# A helical minibinder against a glyoxalase-family protein

The starting design was a 93-residue helical minibinder that lay with its third and fourth helices against the strands and loops of its target, a glyoxalase/fosfomycin resistance/dioxygenase domain-containing protein.

Target sequence: MSHNPVVHFEMGYHDRERMKKFYESALGWNMQQMGPEMGNYVVAHTAETDDKGMVKTPGTINGGFYQKSDDPTSHAPSVVIAVSDIKNVMEAVEANGGKILGAMNEKGETGMDPVMIPGVGLWISFQDTEGNRVSLLQPNNGM

Starting binder sequence: SFVEGKKYETLEDLAEILREVLERAKNLEEFKEAVRNIVENSNEPYFLAGMFVMYALRKVLKEMGISEERAEELLEAANQVLGEAMWEYYFDQ

Backbone model:
């Protein structure tokens, strides 16, 4: 496969309960609150799934909401793109006019290298030529 | 596998399944197989299931008093299996 698909969306919230009620009431999303150890992340189930958790409609996606920060790049919806070679994509991003924004490690320090999200893979964000924040995620395959 | 067919609905359910895995797995290979079965039986997309498993696993390892060195070994093994499952789902179709 040569595609790098969008696999998840993310948005920020200021008031968690207000955000949950809004999407539940207006769009019928099923919102699942995570605990403080997960940064109070809220999982948004936007698409109907079968008994195995698979979306029933191809092309639909689920997402999540994180606590919004003062960083302006967190103020708009963003996508998470799965990639098979995060370093190669980072190079291509820069070669084509994008800017690597970096990744925050567990100590709150921001660096220009991808960071490992346990159970998921390597993660880093970039800004495209239009100013949009986009995140890259390389699943850990042992390579 | 002794977790085959088991599903979780809450993080508390997941923690209980992981505790049983840690108590019954005879070696690292059985542990890894159990973790893969957990995510493959999950109602969550692999992206989220991986996050949930690692979160619950860290909590259970601490609660059981597993040594730091052994806990790191188990966490690394789980991380590898979860990443492999996600990779297969998105890229090896």
């Amino acid at each position: 496969m040569s595609h790098n698909p969008v696999v998840h969306f993310e948005m920020g919230y200021h008031d968690r309960e207000r955000m949950k009620k809004f999407y539940e009431s207006a769009l019928g999303w099923n919102m699942q609150q995570m605990g403080p150890e997960m940064g109070n992340y809220v999982v948004a189930h936007t698409a109907e799934t079968d008994d195995k958790g698979m979306v029933k409609t191809p092309g639909t996606i689920n997402g999540g909401f994180y606590q919004k920060s003062d960083d302006p790049t967190s103020h708009a919806p963003s996508v998470v793109i799965a990639v098979s070679d995060i370093k190669n994509v980072m190079e291509a991003v820069e070669a084509n006019g994008g800017k690597i924004l970096g990744a925050m490690n567990e100590k709150g320090e921001t660096g220009m290298d991808p960071v490992m999200i346990p159970g998921v893979g390597l993660w880093i964000s970039f800004q495209d030529t239009e100013g949009n924040r986009v995140s890259l995620l390389q699943p850990n395959n042992g390579m | 596998s002794f977790v085959e067919g088991k599903k979780y609905e809450t993080l508390e359910d997941l923690a209980e399944i992981l505790r049983e895995v840690l108590e019954r797995a005879k070696n690292l290979e059985e542990f890894k197989e159990a973790v893969r079965n957990i995510v493959e039986n999950s109602n969550e997309p692999y992206f989220l299931a991986g996050m949930f498993v690692m979160y619950a696993l860290r909590k259970v390892l601490k609660e059981m008093g597993i040594s730091e060195e052994r806990a790191e070994e188990l966490l690394e093994a789980a991380n590898q299996v979860l990443g492999e499952a996600m990779w297969e789902y998105y890229f090896d179709q």

From helix 3, binder F47, L48, M51, F52 and Y55 covered a largely nonpolar surface that included target H8, M34, M38, V43, V120 and L137. Helix 4 ran past target G119 and gathered M86, W87 and F91 around target P139. The structures and binding effects described here are plausible, but all were computed and none measured.

Each variant was built on the baseline, the best design up to that point. Substitutions always refer to the binder.

## Along helix 4

The first substitution, Y89M, replaced a tyrosine that rested against target M54. Compared with the baseline, the variant showed essentially no change in predicted affinity and was not kept. The methionine still reached target M54, which suggests that this contact did not need an aromatic ring.

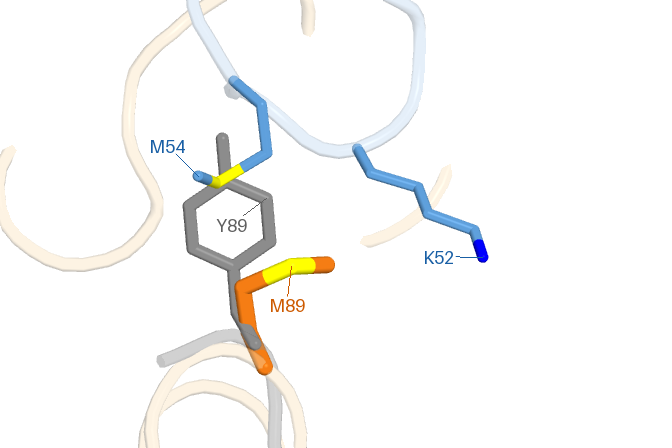
Y89M beside target K52 and M54, with the old side chain in gray, the new one in orange and target residues in blue. Here and below, any dashes link polar atoms that lie close in one sampled model; the text goes by what most predictions agree on, which may be fewer bonds.

The next variant combined V39A, E84Q and Y89V. Binder V39, in helix 2, had no consistent target contact, E84 made a backbone-to-backbone hydrogen bond with target N140, and Y89 lay against target M54. Together these had little effect on predicted binding, and the baseline stayed. A39 made no lasting contact either, and valine still touched target M54. Q84 retained the hydrogen bond, as one would expect of a bond that uses no side-chain atoms.

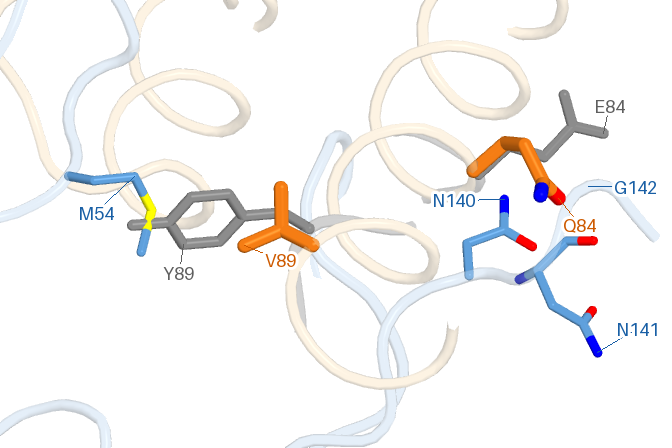
E84Q and Y89V with target M54, N140 and N141.

N79D put a charge on a helix 4 residue that hydrogen-bonded to the backbone of target G119. The modeled interaction kept roughly its baseline strength, and the substitution was dropped. Aspartate preserved that bond and added one to target N140. The cost of stripping water from a carboxylate may have canceled any benefit.

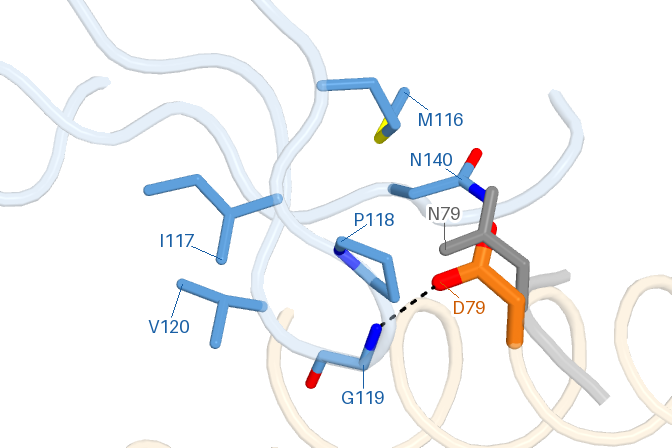
N79D beside target residues M116 to V120 and N140.

F91L altered a ring near the binder's C terminus that sat against target A82, V83, S84 and P139. This variant was predicted to bind much like the baseline and was not retained. Leucine met the same residues, so a sizable aliphatic group apparently sufficed. Elsewhere, binder L11 lost target M34 and binder L48 lost target H8, with no evident net cost.

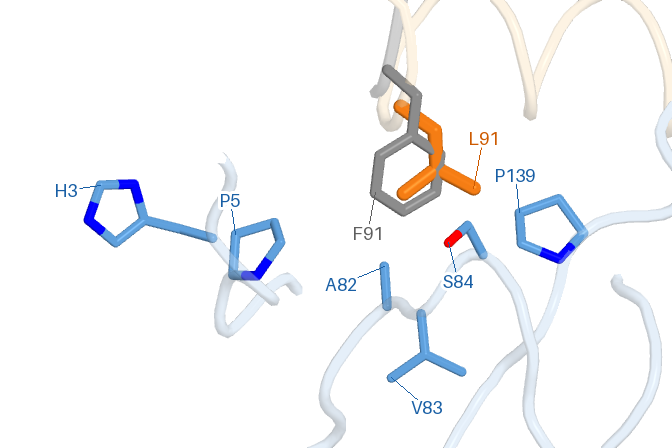
F91L with target A82, V83, S84 and P139.

M86L changed the helix 4 methionine that lay against target V120 and P139. Relative to the baseline, the binder gained predicted affinity, and it became the new baseline. Leucine had the same partners, so the contacts alone did not explain the gain. With fewer rotatable bonds than methionine, it may have given up less freedom in settling onto this nonpolar patch.

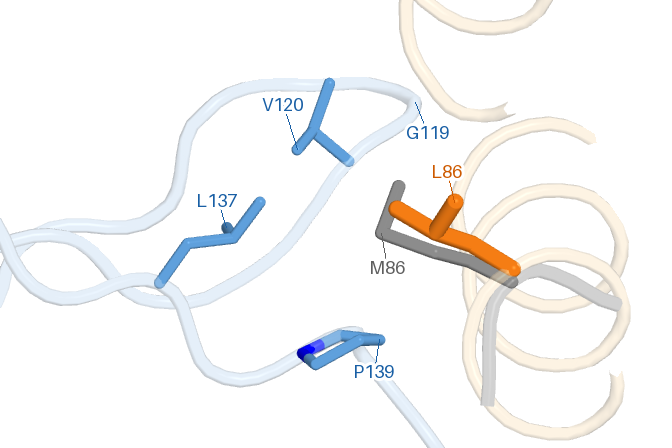
M86L with target G119, V120, L137 and P139.

## Helix 3 and the binder's loops

K26E reversed the charge of a loop residue that had no regular contact with the target. It left predicted binding about where it was and was not kept. The glutamate also stayed clear of the target, probably too far away for its charge to matter.

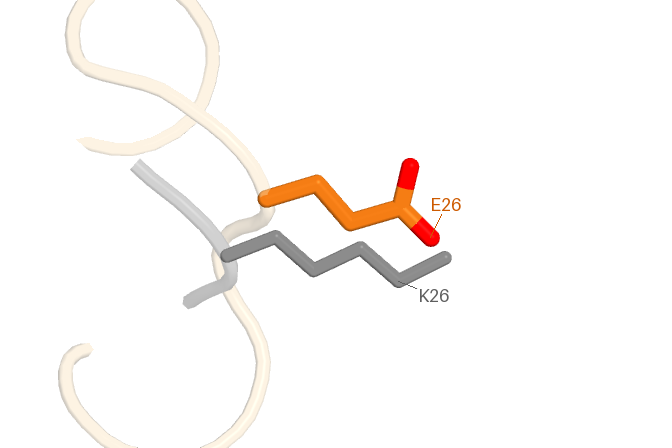
K26E, with no target residue near enough to be drawn.

Y46Q replaced a helix 3 tyrosine that likewise had no stable target partner. The computed interaction stayed near baseline strength, so tyrosine remained. Q46 formed a backbone-to-backbone hydrogen bond with target G53, and binder F47 picked up target V7. These additions seem to have been worth little.

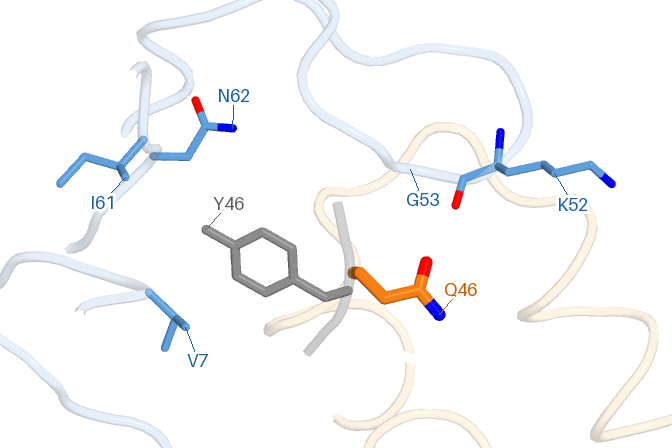
Y46Q with target V7, K52, G53 and N62.

F47Y, L48I and E84Q came together. In helix 3, F47 touched target H8, V120 and L137, and L48 touched target V43. In helix 4, E84 had its backbone bond to target N140 and leaned on target N141. The variant was predicted to be a stronger binder than the baseline, and all three substitutions were carried forward.

I48 and Q84 kept their predecessors' partners, while Y47 retained only target H8 in this model. A hydroxyl might suit the neighborhood of a histidine, but no new hydrogen bond appeared. The contacts did not account for the gain, and no single substitution could be credited.

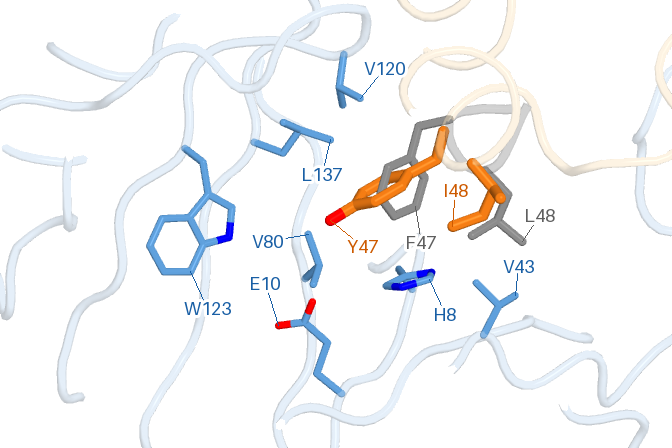
F47Y and L48I with target H8, E10, V43, V120 and L137.

P45D changed a proline in the loop just before helix 3, where it only grazed target G53 and N62. The binder carrying it showed a gain in predicted affinity and became the baseline. D45 hydrogen-bonded to target N62, binder N43 came against target D51, and binder I48 added target H45 and N62. Proline has no polar side-chain group, whereas a carboxylate can accept a hydrogen bond from an asparagine amide. That bond probably helped seat the loop and the start of the helix.

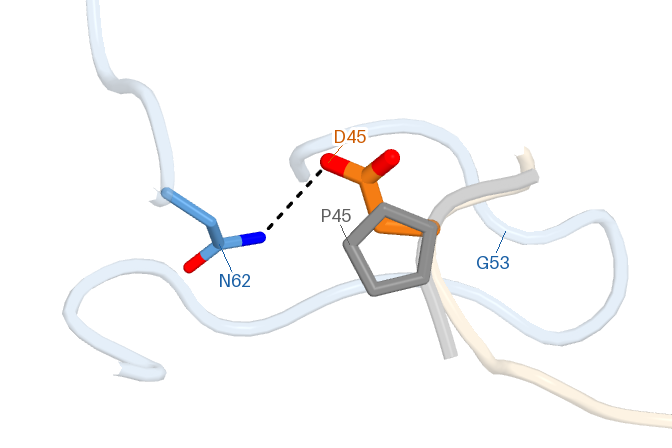
P45D with target G53 and N62.

## The G119 contact and the aromatic side chains

L82I moved the branch point of a helix 4 side chain that rested on target G119. It impaired predicted binding and was discarded. Isoleucine still touched that glycine, but binder N43 lost target D51, and binder I48 and F52 both lost target H45. Backbone-directed hydrogen bonds appeared from binder K7 to target D51 and from binder S42 to target G53. A β-branched residue fits a helix less comfortably than leucine and may have shifted how the whole binder sat.

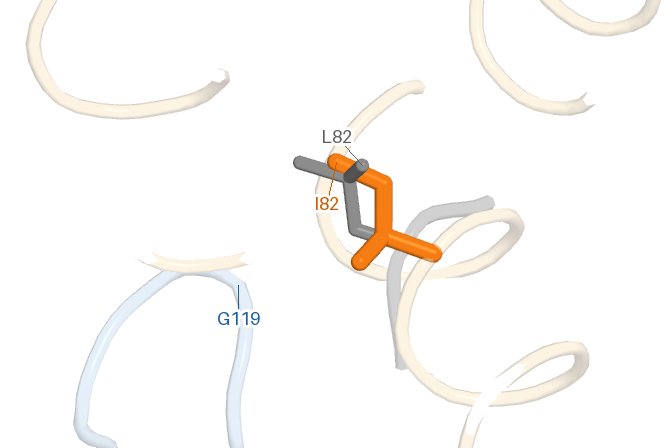
L82I beside target G119.

N43D, N79D and W87Y were then combined. Binder N43, in the loop, hydrogen-bonded through its backbone to target T49 and touched target D51. N79 by now touched target M116 and had backbone-mediated bonds with target G119 and N140, while W87 covered target S84, P139 and N141. The modeled interaction lost strength, and the baseline stood.

D43 and Y87 kept their partners, but D79 held only the bond to target G119, and binder I48 lost target H45. An added negative charge beside target D51, or a smaller ring at position 87, could have been costly. N79D alone had been neutral on the starting design, but the effects could not be separated here.

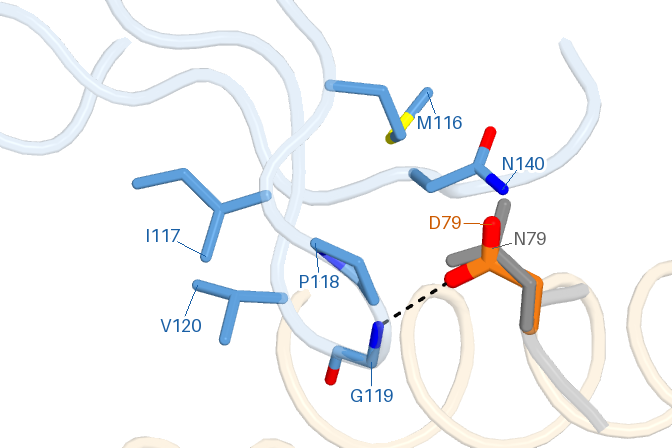
N79D, from the combined variant, with target M116, G119, V120 and N140.

Y47F, Y55F and Y90K each replaced a tyrosine. Binder Y47 now touched target H8, V120 and L137; Y55 lay along target M34, G35, E37 and M38; and Y90 covered target V7, A82 and P139. The variant was predicted to be a far weaker binder than the baseline and was dropped.

F47 left target H8 and V120 for V7, A82 and P139, keeping L137, and F55 retained only target M34 and E37. K90 turned to target K52, touching it and hydrogen-bonding to its backbone. Binder I48 also lost target H45, and binder N79 its bond with target N140. Lysine would be a poor match for the nonpolar patch it left, but the missing hydroxyls at 47 and 55 may also have mattered.

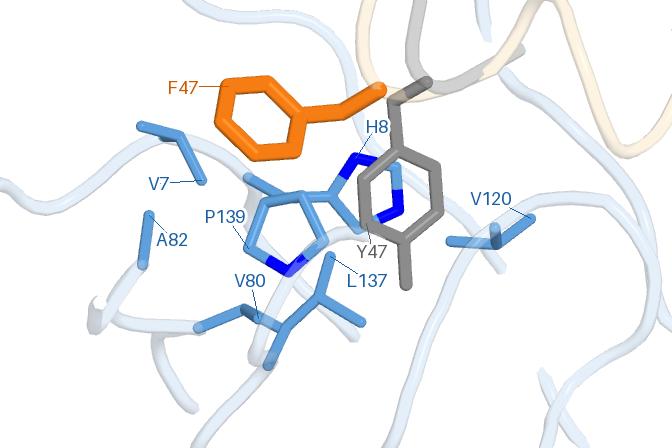
Y47F with target V7, H8, A82, V120, L137 and P139.

## Around target H45, D51 and P139

E44R reversed the charge of a loop glutamate that lay against target H45 and hydrogen-bonded to it. Compared with the baseline, the variant lost predicted affinity and was not kept. Arginine merely brushed target H45, T49 and G53, and a new backbone bond between binder D45 and target G53 did not compensate. The histidine probably needed an acceptor here, which glutamate supplies and arginine's side chain does not.

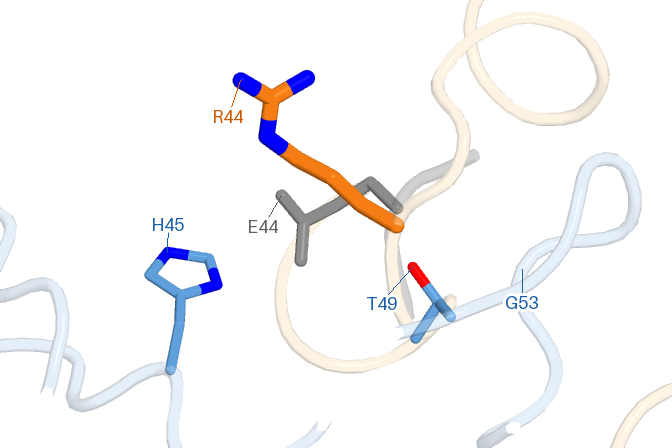
E44R with target H45, T49 and G53.

Y90I altered the helix 4 ring covering target V7, A82 and P139. It had little effect on predicted binding, so tyrosine stayed. Isoleucine kept target V7 and A82 but not P139, and binder M54 lost target G119. Nonpolar character seemed to matter more than the ring, consistent with the lysine having contributed to the earlier loss.

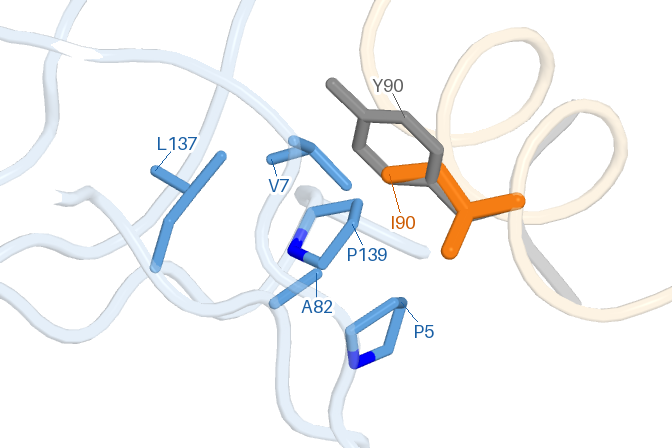
Y90I with target V7, A82, L137 and P139.

E40K changed a helix 2 residue in only marginal contact with target D51. The computed interaction held about the same strength, and the baseline was unchanged. Lysine's contact was just as tenuous, presumably too distant and solvent-exposed for the opposite charges to pair usefully.

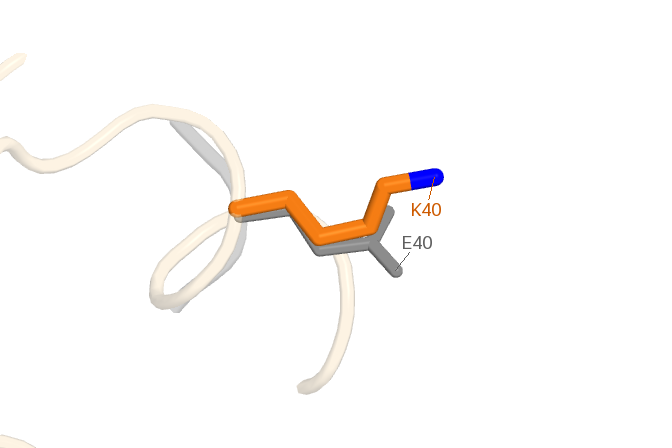
E40K, with no target residue within drawing range.

Another variant joined N43T, G83W and F91V. Binder N43 had its backbone bond to target T49 and its contact with target D51. G83, in helix 4, lightly touched target G119, V120, P139 and N140, and F91 met target M1, A82, V83, S84 and P139. This was predicted to be a much weaker binder than the baseline and was discarded.

T43 kept its contacts, W83 pressed against target M116, G119, V120, G121 and N140, and V91 reached only target S84 and P139. Binder N41 and S42 gained hydrogen bonds to target K52 and G53, respectively, but binder I48 and F52 lost target H45 and binder M54 lost target G119. Tryptophan may have wedged apart surfaces that glycine let approach, and valine may have been too short where leucine had sufficed. Neither was tested alone.

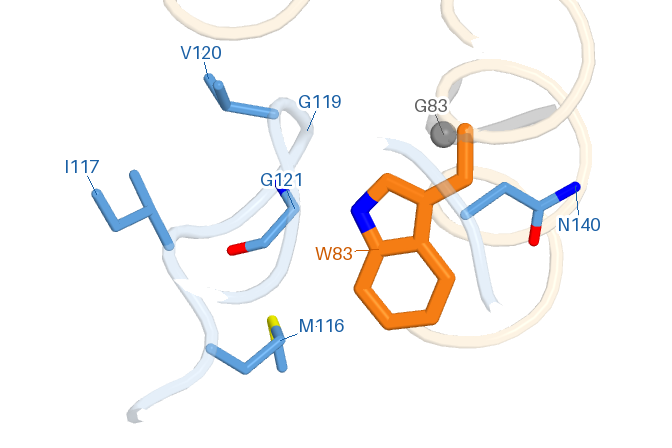
G83W with target M116, G119, V120, G121 and N140.

I48L restored the original residue at a helix 3 position touching target V43, H45 and N62. The binder showed no real change in predicted affinity, and isoleucine was retained. Leucine made the same contacts. Either isomer apparently fitted, which hints that L48I was not the main source of the earlier combined gain.

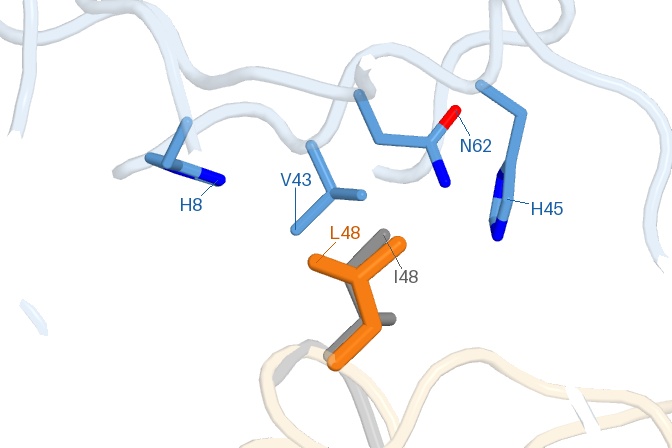
I48L with target H8, V43, H45 and N62.

## The resulting complex

The best design overall carried P45D, F47Y, L48I, E84Q and M86L. It was predicted to bind far better than the starting design, and its interface was modeled with confidence.

Final binder sequence: SFVEGKKYETLEDLAEILREVLERAKNLEEFKEAVRNIVENSNEDYYIAGMFVMYALRKVLKEMGISEERAEELLEAANQVLGQALWEYYFDQ

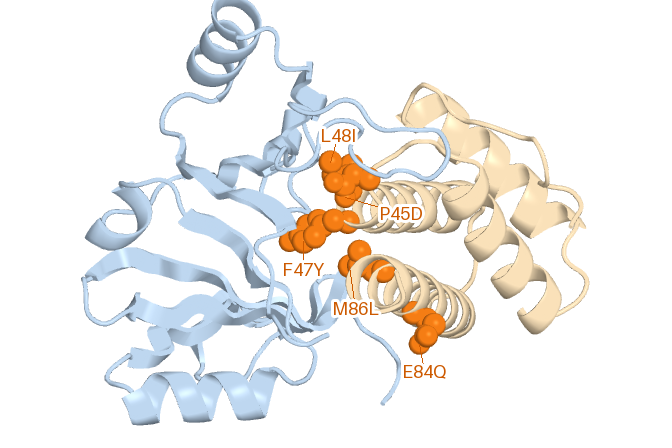
The whole final complex, with the target in pale blue, the binder in pale orange and the side chains that differ from the start as orange spheres.

## What this target wants

The predictions favor two largely nonpolar helical faces supported by a polar loop. In that loop, they favor hydrogen-bond acceptors at binder positions 44 and 45, with glutamate facing target H45 and aspartate facing target N62. On helix 3, they favor leucine or isoleucine at 48 against target V43. Tyrosines at 47, by target H8, and at 55, along target M34 to M38, belonged to the best design, though neither was tested alone. Binder M51, F52 and M54 completed this face and were never varied.

On helix 4, the predictions favor leucine at 82 against target G119, leucine at 86 against target V120 and P139, and sizable nonpolar side chains at 90 and 91 around target A82. Position 89 accepted other nonpolar residues, and the charges at 26 and 40 made little difference.

The predictions argue against arginine at 44 and isoleucine at 82. On the weaker evidence of combined substitutions, they also discourage aspartate at 43, bulk at 83, lysine at 90 and smaller side chains at 87 or, beyond leucine, at 91. Every variant predicted to be weaker had lost or loosened a contact with target H45, which makes that histidine worth watching, while extra hydrogen bonds at the periphery were no assurance of better predicted binding.